User: The target is a WG repeat-containing protein from Bacteroidaceae: MKFFIDYNECLEHKQIIYRKDEYSFDTTPYIYEFDFEIEINTIFLTVVDSKIIQLNGFCGLSEKNLYYDVPKAKKGTLKLLHSEKYIFSAGTAKLNDKDWKTFINPQTGWACIGEPQRQGYTVEFIDNCIAVVDKNQELIALWIHPFFL

The starting binder is a nanobody: EVQLVESGGGLVQPGGSLTLSCAASGFSVSPNRMAWYRQAPGKKRELVAGIMPSGSTFYMDSVKGRFTISRDNAKNSVYLQMNSLRAEDTAVYYCATKGFKYVDGKFDFDPDLWGQGTLVTVSS

The predicted pose of the binder on its target:
Amino acid sequence: MKFFIDYNECLEHKQIIYRKDEYSFDTTPYIYEFDFEIEINTIFLTVVDSKIIQLNGFCGLSEKNLYYDVPKAKKGTLKLLHSEKYIFSAGTAKLNDKDWKTFINPQTGWACIGEPQRQGYTVEFIDNCIAVVDKNQELIALWIHPFFL
Amino acid sequence: EVQLVESGGGLVQPGGSLTLSCAASGFSVSPNRMAWYRQAPGKKRELVAGIMPSGSTFYMDSVKGRFTISRDNAKNSVYLQMNSLRAEDTAVYYCATKGFKYVDGKFDFDPDLWGQGTLVTVSS
Repeated sequence: MKFFIDYNECLEHKQIIYRKDEYSFDTTPYIYEFDFEIEINTIFLTVVDSKIIQLNGFCGLSEKNLYYDVPKAKKGTLKLLHSEKYIFSAGTAKLNDKDWKTFINPQTGWACIGEPQRQGYTVEFIDNCIAVVDKNQELIALWIHPFFL
Repeated sequence: EVQLVESGGGLVQPGGSLTLSCAASGFSVSPNRMAWYRQAPGKKRELVAGIMPSGSTFYMDSVKGRFTISRDNAKNSVYLQMNSLRAEDTAVYYCATKGFKYVDGKFDFDPDLWGQGTLVTVSS
């Protein structure tokens, strides 16, 4: 699954929430009409017109305290490359077969899902949510600062 | 009419087992995120386990290795197998959809749907 970044479009002005008792991310306001979702572990990225617009699902954030720097990112949009292959698939597609690790910096409240050490092309595509994409146009990390409930 | 109906709760001794069932009507479980929650008296409701459309599962730490969530698409049902039960597992257990529903390419109702619950009592 390949992604690209568009800095000429506005990011999603939405709030990502984490509920500790439910081990869940949610995005508000929520869009109910969408084309499909991409599953990473037990979380979902929602796709509308090839654009990633929200994040939801179950995620544990208690496992590892890491002091990696949050990557700097310009605002823009994260899009699927070759989205026509997924237009015929109504539902969910797994990103890959990897077990994505989760990391939390308890001092800053920033979490990373994926590979916090790897450098790449960055975009803030939802408020306080940064994607990292490598040279091969593959998603390698999501950095999230949710509103904790 | 869209609903979730839980069954299989009851009284069980510590170390025992129970299987909870959740039957869905008015929508399909397979494209949706399904979960079990529980609420003990005087406590907040908490997530127990979740199952994703792909079949990927999530468990709270205190039930890992003892509880198993599963889905039967042909019966349009979700199950919670509970083994090695402890007194602290005593609660009302709820089946729920969490987040959005995906039905024939569109969502068509509220993201959270809850059953009425089934009581599990673990006592000597």

How does it sit on the target?

Advisor: Every structure here, and every verdict on whether a change helps or hurts binding, is computed rather than measured. Numbering runs sequentially along each chain, not by an antibody scheme.

The binder covers a hydrophobic patch around target F44 and F58, bordered by acidic residues. In CDR2, M52 touches both rings, P53 meets target F44, and S54 and S56 hydrogen-bond to target E39. The binder's own F58 lies against target Y23, T42, F58, C59 and G60. In CDR3, K98 pairs with target E22, while F100, Y102 and F107 reach the loops around target F34 and A90. Framework residues Y37, K44 and L47 hold the helix at target D21 and E22.

User: Could F58M+Y102D boost the binder's grip on the target?

Advisor: No, it is predicted to reduce binding greatly. Binder F58 loses the ring that fills its hydrophobic site, and an acid replaces Y102 beside target A90 and G91. No reliable pose emerges, so the new contacts are unknown and neither change can be singled out.

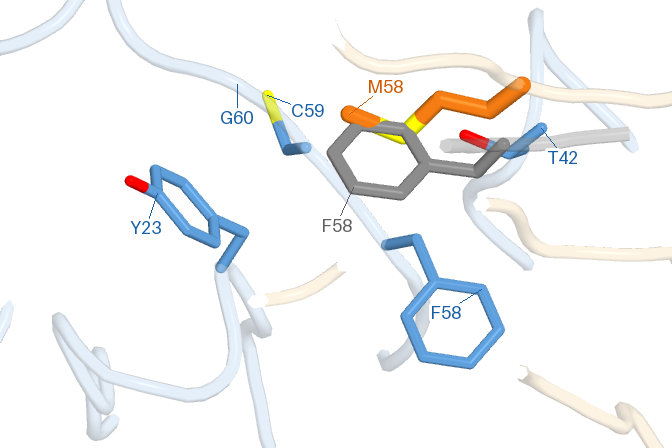
F58M is shown with the old side chain gray, the new one orange, and target Y23, T42, F58, C59 and G60 blue. Dashes in these pictures mark polar contacts in a single prediction; a bond that most other predictions lack is treated as absent in the text.

User: Is R33S+Y102D an upgrade over the template, meaning the best design so far?

Advisor: No, it's a large predicted downgrade. Binder R33, in CDR1, only grazes target N56 and G57, and the new design cannot be placed with confidence. Y102D recurs, so its charge may suit this acidic target poorly, but it never appears alone.

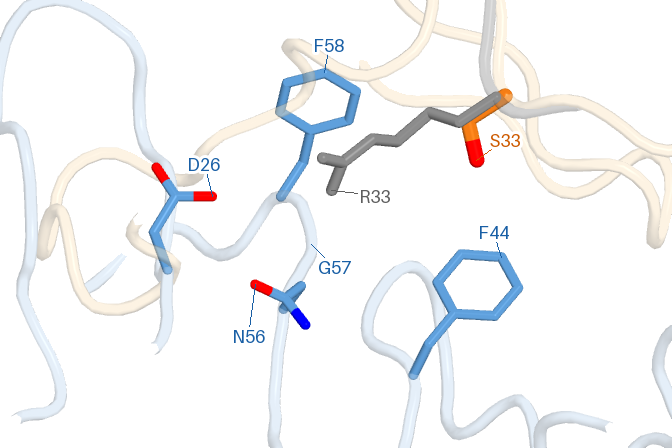
R33S is overlaid on the template's pose near target F44, N56, G57 and F58.

User: Estimate whether S54T+F58L improves, impairs or maintains binding.

Advisor: It is expected to impair binding. Threonine keeps the hydroxyl that binder S54 offers target E39, whereas leucine is smaller than binder F58 and lacks its flat face. Poorer packing is the more plausible cause, though the pose is too uncertain to show it.

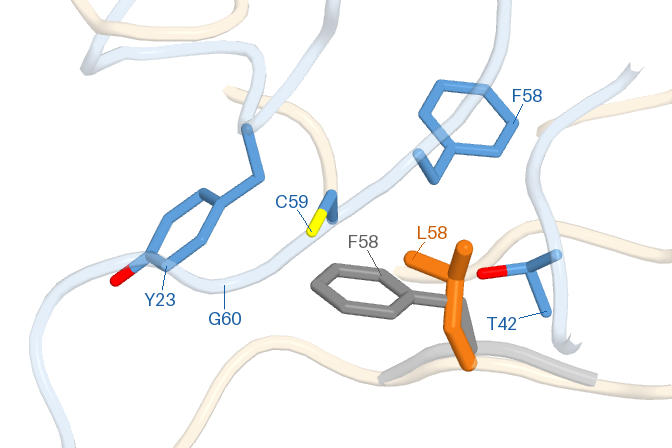
F58L is overlaid on the template's pose among target Y23, T42 and F58.

User: Could R33K+G50Q strengthen binding?

Advisor: No, predicted binding weakens sharply, and no dependable pose is found. Lysine preserves the charge of binder R33. Binder G50, in CDR2, just brushes target F58, so a glutamine there may crowd the middle of the interface.

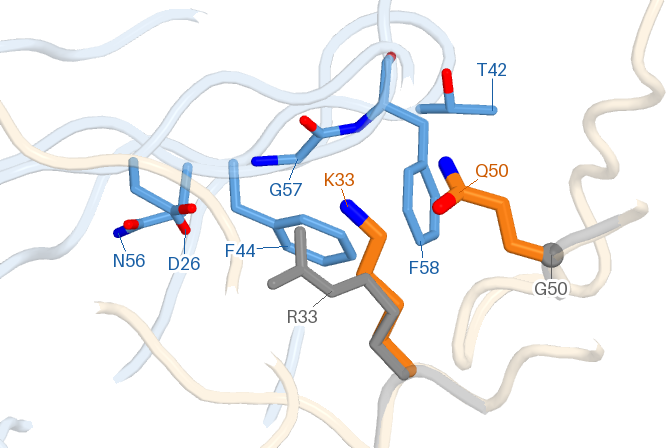
R33K+G50Q is overlaid on the template's pose near target T42, F44, N56 and F58.

User: Is S56Y+F58Y an upgrade over the template?

Advisor: No, it's predicted to be a steep downgrade. A bulky ring replaces binder S56, which hydrogen-bonds to target E39 and K94, and binder F58 gains a hydroxyl in a closely packed site. Either might fit badly, but there is no trustworthy pose to tell.

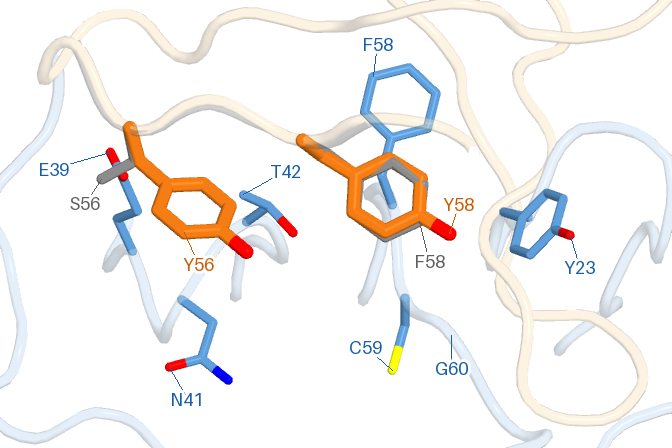
S56Y+F58Y is overlaid on the template's pose beside target Y23, E39, T42 and F58.

User: Would you expect P53S+K98L to improve, impair or maintain binding?

Advisor: It is predicted to impair binding severely. Binder P53 rests on target F44, while K98 forms a salt bridge with target E22 and leans on target F58. Serine may loosen CDR2, and leucine cannot pair with an acid, though the design's placement is unresolved.

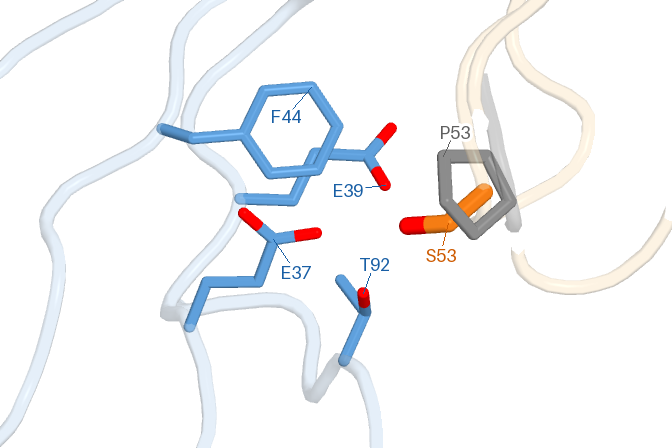
P53S is overlaid on the template's pose near target E37, E39, F44 and T92.

User: Could Y102G+F109Y boost binding?

Advisor: Yes, it is predicted to, and this design becomes the template. In CDR3, G102 gives up the contact with target A90 and G91, while Y109 reaches target E33 where F109 has no lasting partner. Binder K101 gains a hydrogen bond to target T92, and binder S56 loses its bond to target E39. Glycine may let the loop settle differently, but either change could be responsible.

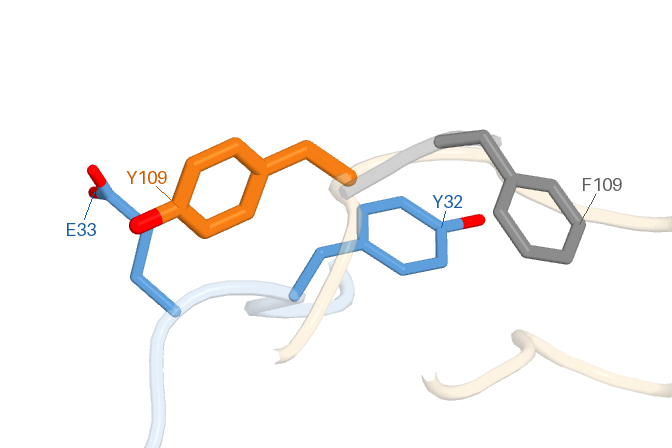
F109Y is shown beside target Y32 and E33, with the old binder overlaid on the new pose.

User: Is T57I+F100L an upgrade over this template?

Advisor: Yes, it's a predicted upgrade, and both changes carry forward. Binder position 57, in CDR2, only skims target T42 with either side chain. Binder F100 has no persistent contact in this template, and neither does L100. The bond from binder S56 to target E39 returns, but contacts at the changed positions don't explain the gain.

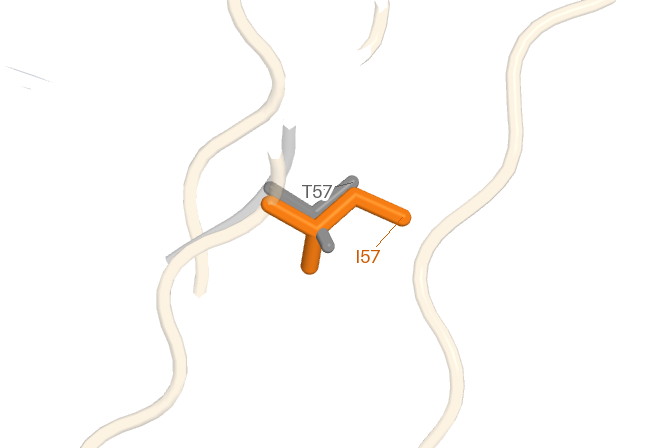
T57I is shown with no target residue near enough to draw.

User: Estimate whether S54R+D108M improves, impairs or maintains binding.

Advisor: It is expected to impair binding. Binder R54 lies along target E39, T92 and K94 but lacks the serine's hydrogen bond to E39. Binder S56 trades its bond to target K94 for one to the backbone of target N41. In CDR3, D108 grazes target Y32, while M108 holds nothing. The disturbed CDR2 hydrogen bonds may account for the loss.

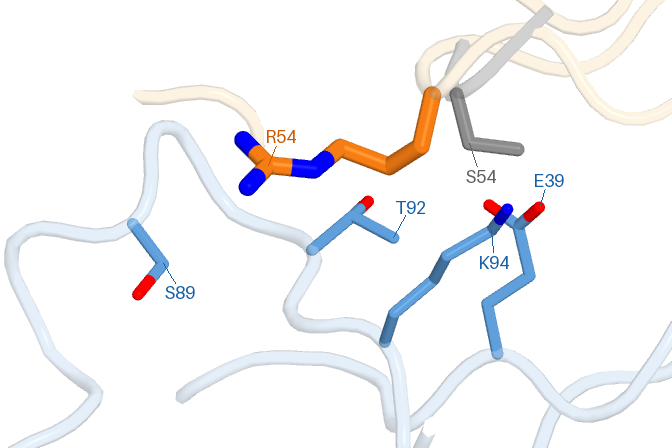
S54R is shown with target E39, S89, T92 and K94.

User: Could M52D+S56P tighten binding?

Advisor: No, computed binding falls steeply, and no credible pose remains. Binder M52 packs against target E39, T42, F44 and F58, so aspartate would bury a charge beside another acid. Proline removes the hydroxyl linking binder S56 to target E39 and K94, and may also distort CDR2.

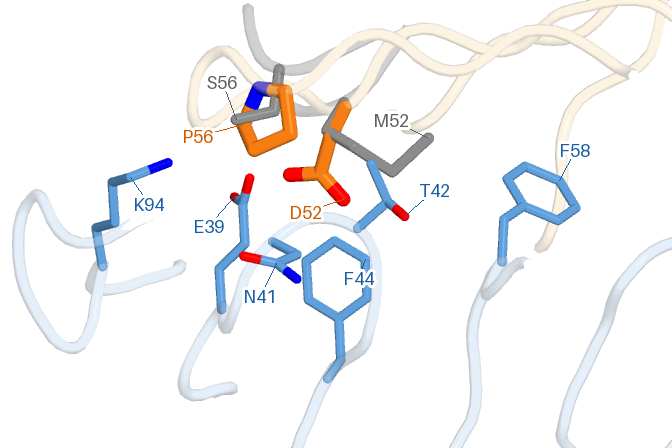
M52D+S56P is overlaid on the template's pose near target E39, F44, F58 and K94.

User: Is R33V+Y109S an upgrade?

Advisor: Yes, it's a predicted upgrade and becomes the template. In the outgoing template, binder R33 forms a salt bridge with target E37, hydrogen-bonds to target N56 and touches target F44. V33 drops the polar contacts and sits against both target F44 and F58. Binder Y109, by now resting on target Y32, becomes a serine that hardly reaches it. A compact hydrophobic side chain may suit the two rings better than arginine, though the changes aren't separated.

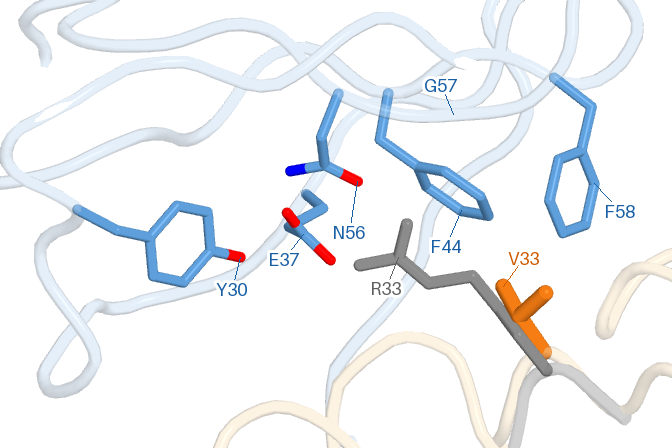
R33V is shown with target E37, F44, N56 and F58.

User: Does M52N+P111Y improve, impair or maintain binding?

Advisor: It is predicted to maintain binding, so the template stays. Binder N52 loses methionine's contacts with target T42 and F58, but keeps F44 and hydrogen-bonds to E39. In CDR3, Y111 loses proline's contact with target Y32, while K106 picks up target F34. Binder P53, S56 and K98 lose their links to target F44, K94 and D26, respectively. Gains and losses appear to cancel.

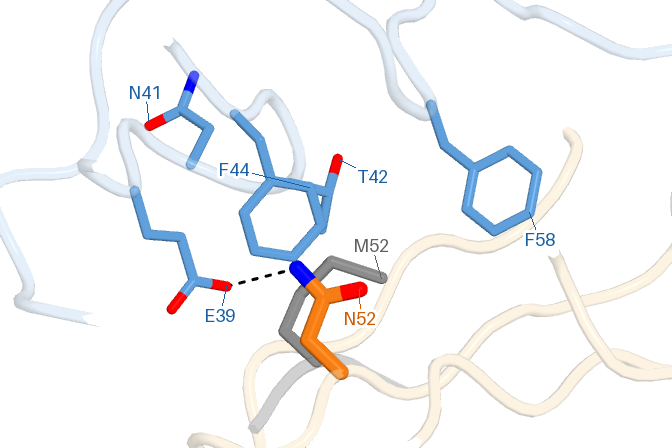
M52N is shown with target E39, T42, F44 and F58.

User: Could M52N+S54T boost binding?

Advisor: No, binding is expected to stay level, and neither change is kept. Binder N52 again exchanges some packing for a hydrogen bond to target E39. Binder T54 retains serine's bond to that acid and adds packing against target E39, T92 and K94. The same links from binder P53, S56 and K98 disappear, perhaps offsetting this.

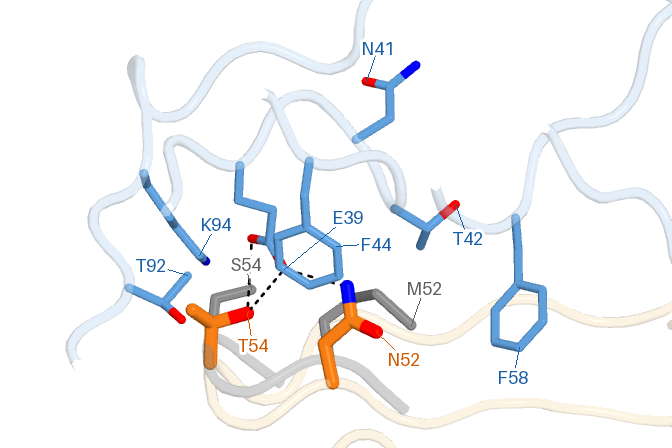
M52N+S54T is shown with target E39, F44, T92 and K94.

User: Is A35L+K101N an upgrade over the template?

Advisor: No, it's a major predicted downgrade. Binder K101 touches target F34, pairs with E37 and hydrogen-bonds to T92, and asparagine keeps none of this. In CDR1, L35 meets target F58 as A35 does, but the pose shifts, taking binder V33 off target F44 and F58, and binder E46 off target D21. Both the extra bulk and the lost lysine may contribute.

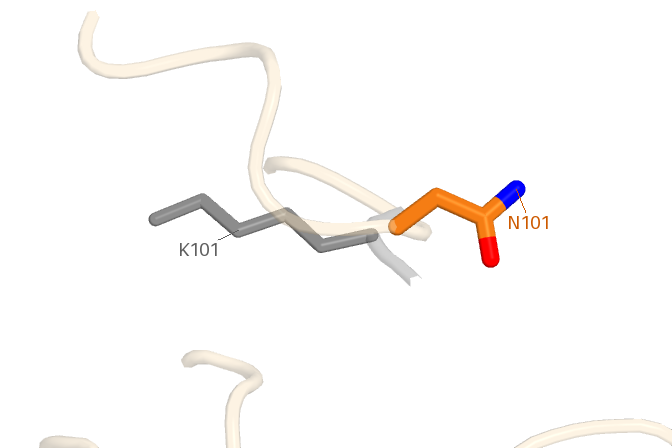
K101N is shown with the old binder overlaid on the new pose and no target residue near enough to draw.

User: Estimate whether P53E+F58Y improves, impairs or maintains binding.

Advisor: It is predicted to impair binding badly, with no reliable pose. Binder P53 rests on target F44 and T92, where glutamate could be repelled by nearby target E37 and E39. F58Y again accompanies a large drop, suggesting its hydroxyl is unwelcome without proving it.

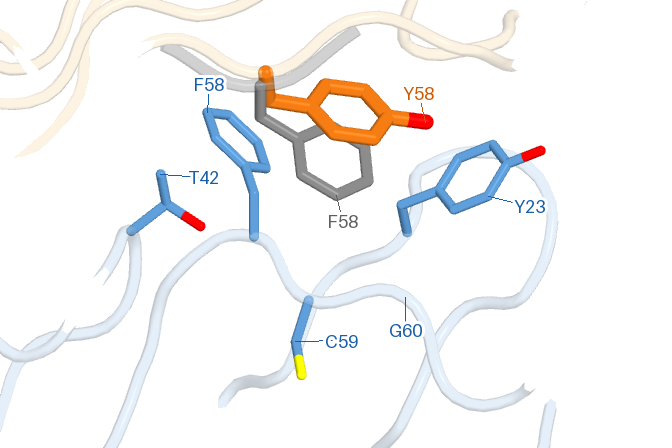
F58Y is overlaid on the template's pose among target Y23, T42 and F58.

User: Could V33W+A35G strengthen binding?

Advisor: No, it is expected to weaken binding greatly. Binder V33 and A35 both meet target F58, and V33 also meets target F44. Tryptophan may be too large for that space, while glycine removes a packing methyl group. The new contacts can't be modelled with confidence.

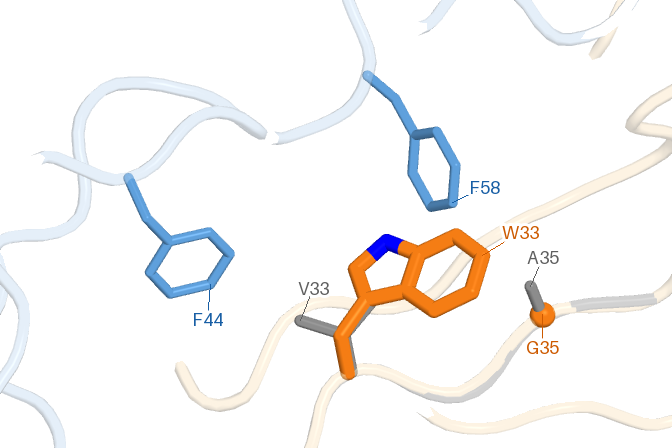
V33W+A35G is overlaid on the template's pose beside target F44 and F58.

User: Is S54K+K98Y an upgrade?

Advisor: No, it's expected to be a large downgrade. Binder K98 now pairs with target D26 and lies across target G57 and F58, and tyrosine cannot supply that charge. Lysine at binder position 54 removes the short hydroxyl bonded to target E39. Both losses could matter, though the pose is undetermined.

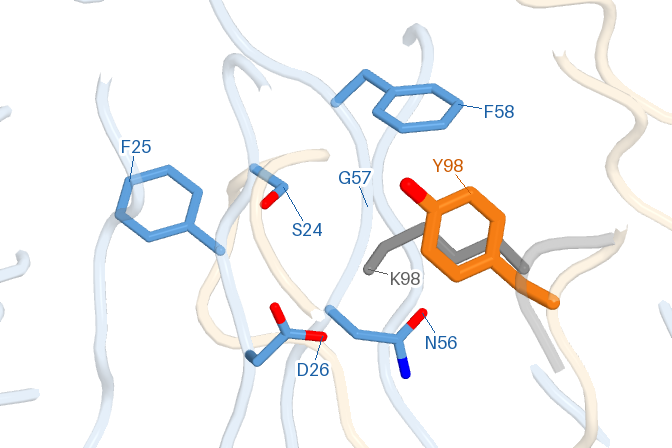
K98Y is overlaid on the template's pose near target D26, G57 and F58.

User: Would F58W+K98Y improve, impair or maintain binding?

Advisor: It is predicted to impair binding severely, again without a dependable pose. Binder K98 once more loses the charge that faces target D26, and tryptophan may overfill the site that binder F58 occupies between target Y23, T42 and F58.

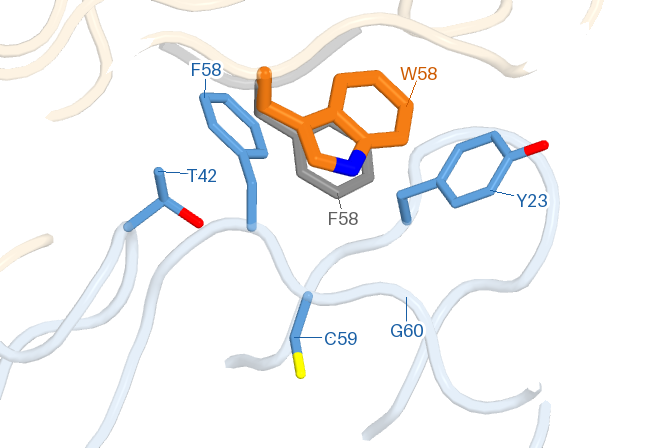
F58W is overlaid on the template's pose among target Y23, T42, F58, C59 and G60.

User: Which design ranks best overall?

Advisor: The one carrying R33V+T57I+F100L+Y102G+F109S, which has a confidently modelled interface and is predicted to bind far better than the start: EVQLVESGGGLVQPGGSLTLSCAASGFSVSPNVMAWYRQAPGKKRELVAGIMPSGSIFYMDSVKGRFTISRDNAKNSVYLQMNSLRAEDTAVYYCATKGLKGVDGKFDSDPDLWGQGTLVTVSS

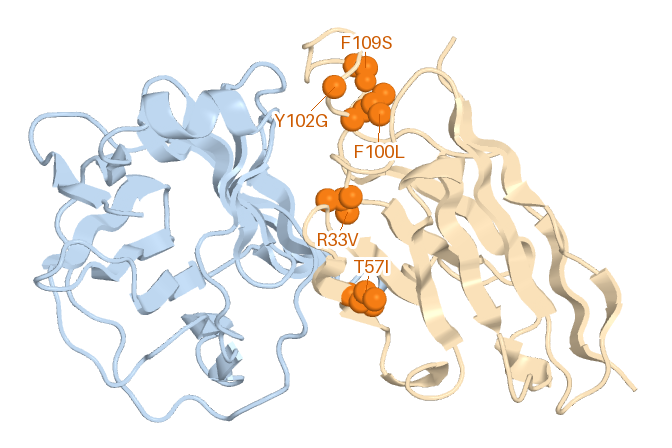
The whole final complex shows the target in pale blue, the binder in pale orange, and side chains that differ from the start as orange spheres.

User: What does this target want from a binder?

Advisor: The predictions favor closely fitted hydrophobic cover over target F44 and F58, supplied by binder V33, A35, M52, P53 and F58, with framework Y37 and L47 alongside. Binder position 52 also appears to accept a neutral asparagine that bonds to target E39.

Around that patch, they favor well-placed polar partners: binder K98 for target D26, binder K101 for target E37 and T92, and binder R45 for target E22. Small hydroxyl side chains suit binder positions 54 and 56, facing target E39 and K94. Binder F107 and P111 add packing on target F34 and Y32, while aromatic rings at binder positions 100, 102 and 109 seem dispensable.

They disfavor replacing binder F58, even with another aromatic, or removing the lysines at 98 and 101. They also disfavor tryptophan at binder position 33, added bulk at 35, 50 or 56, proline at 56, long basic side chains at 54, and acids at 52, 53 or 102. Because every design pairs its changes, these preferences for single positions remain inferences.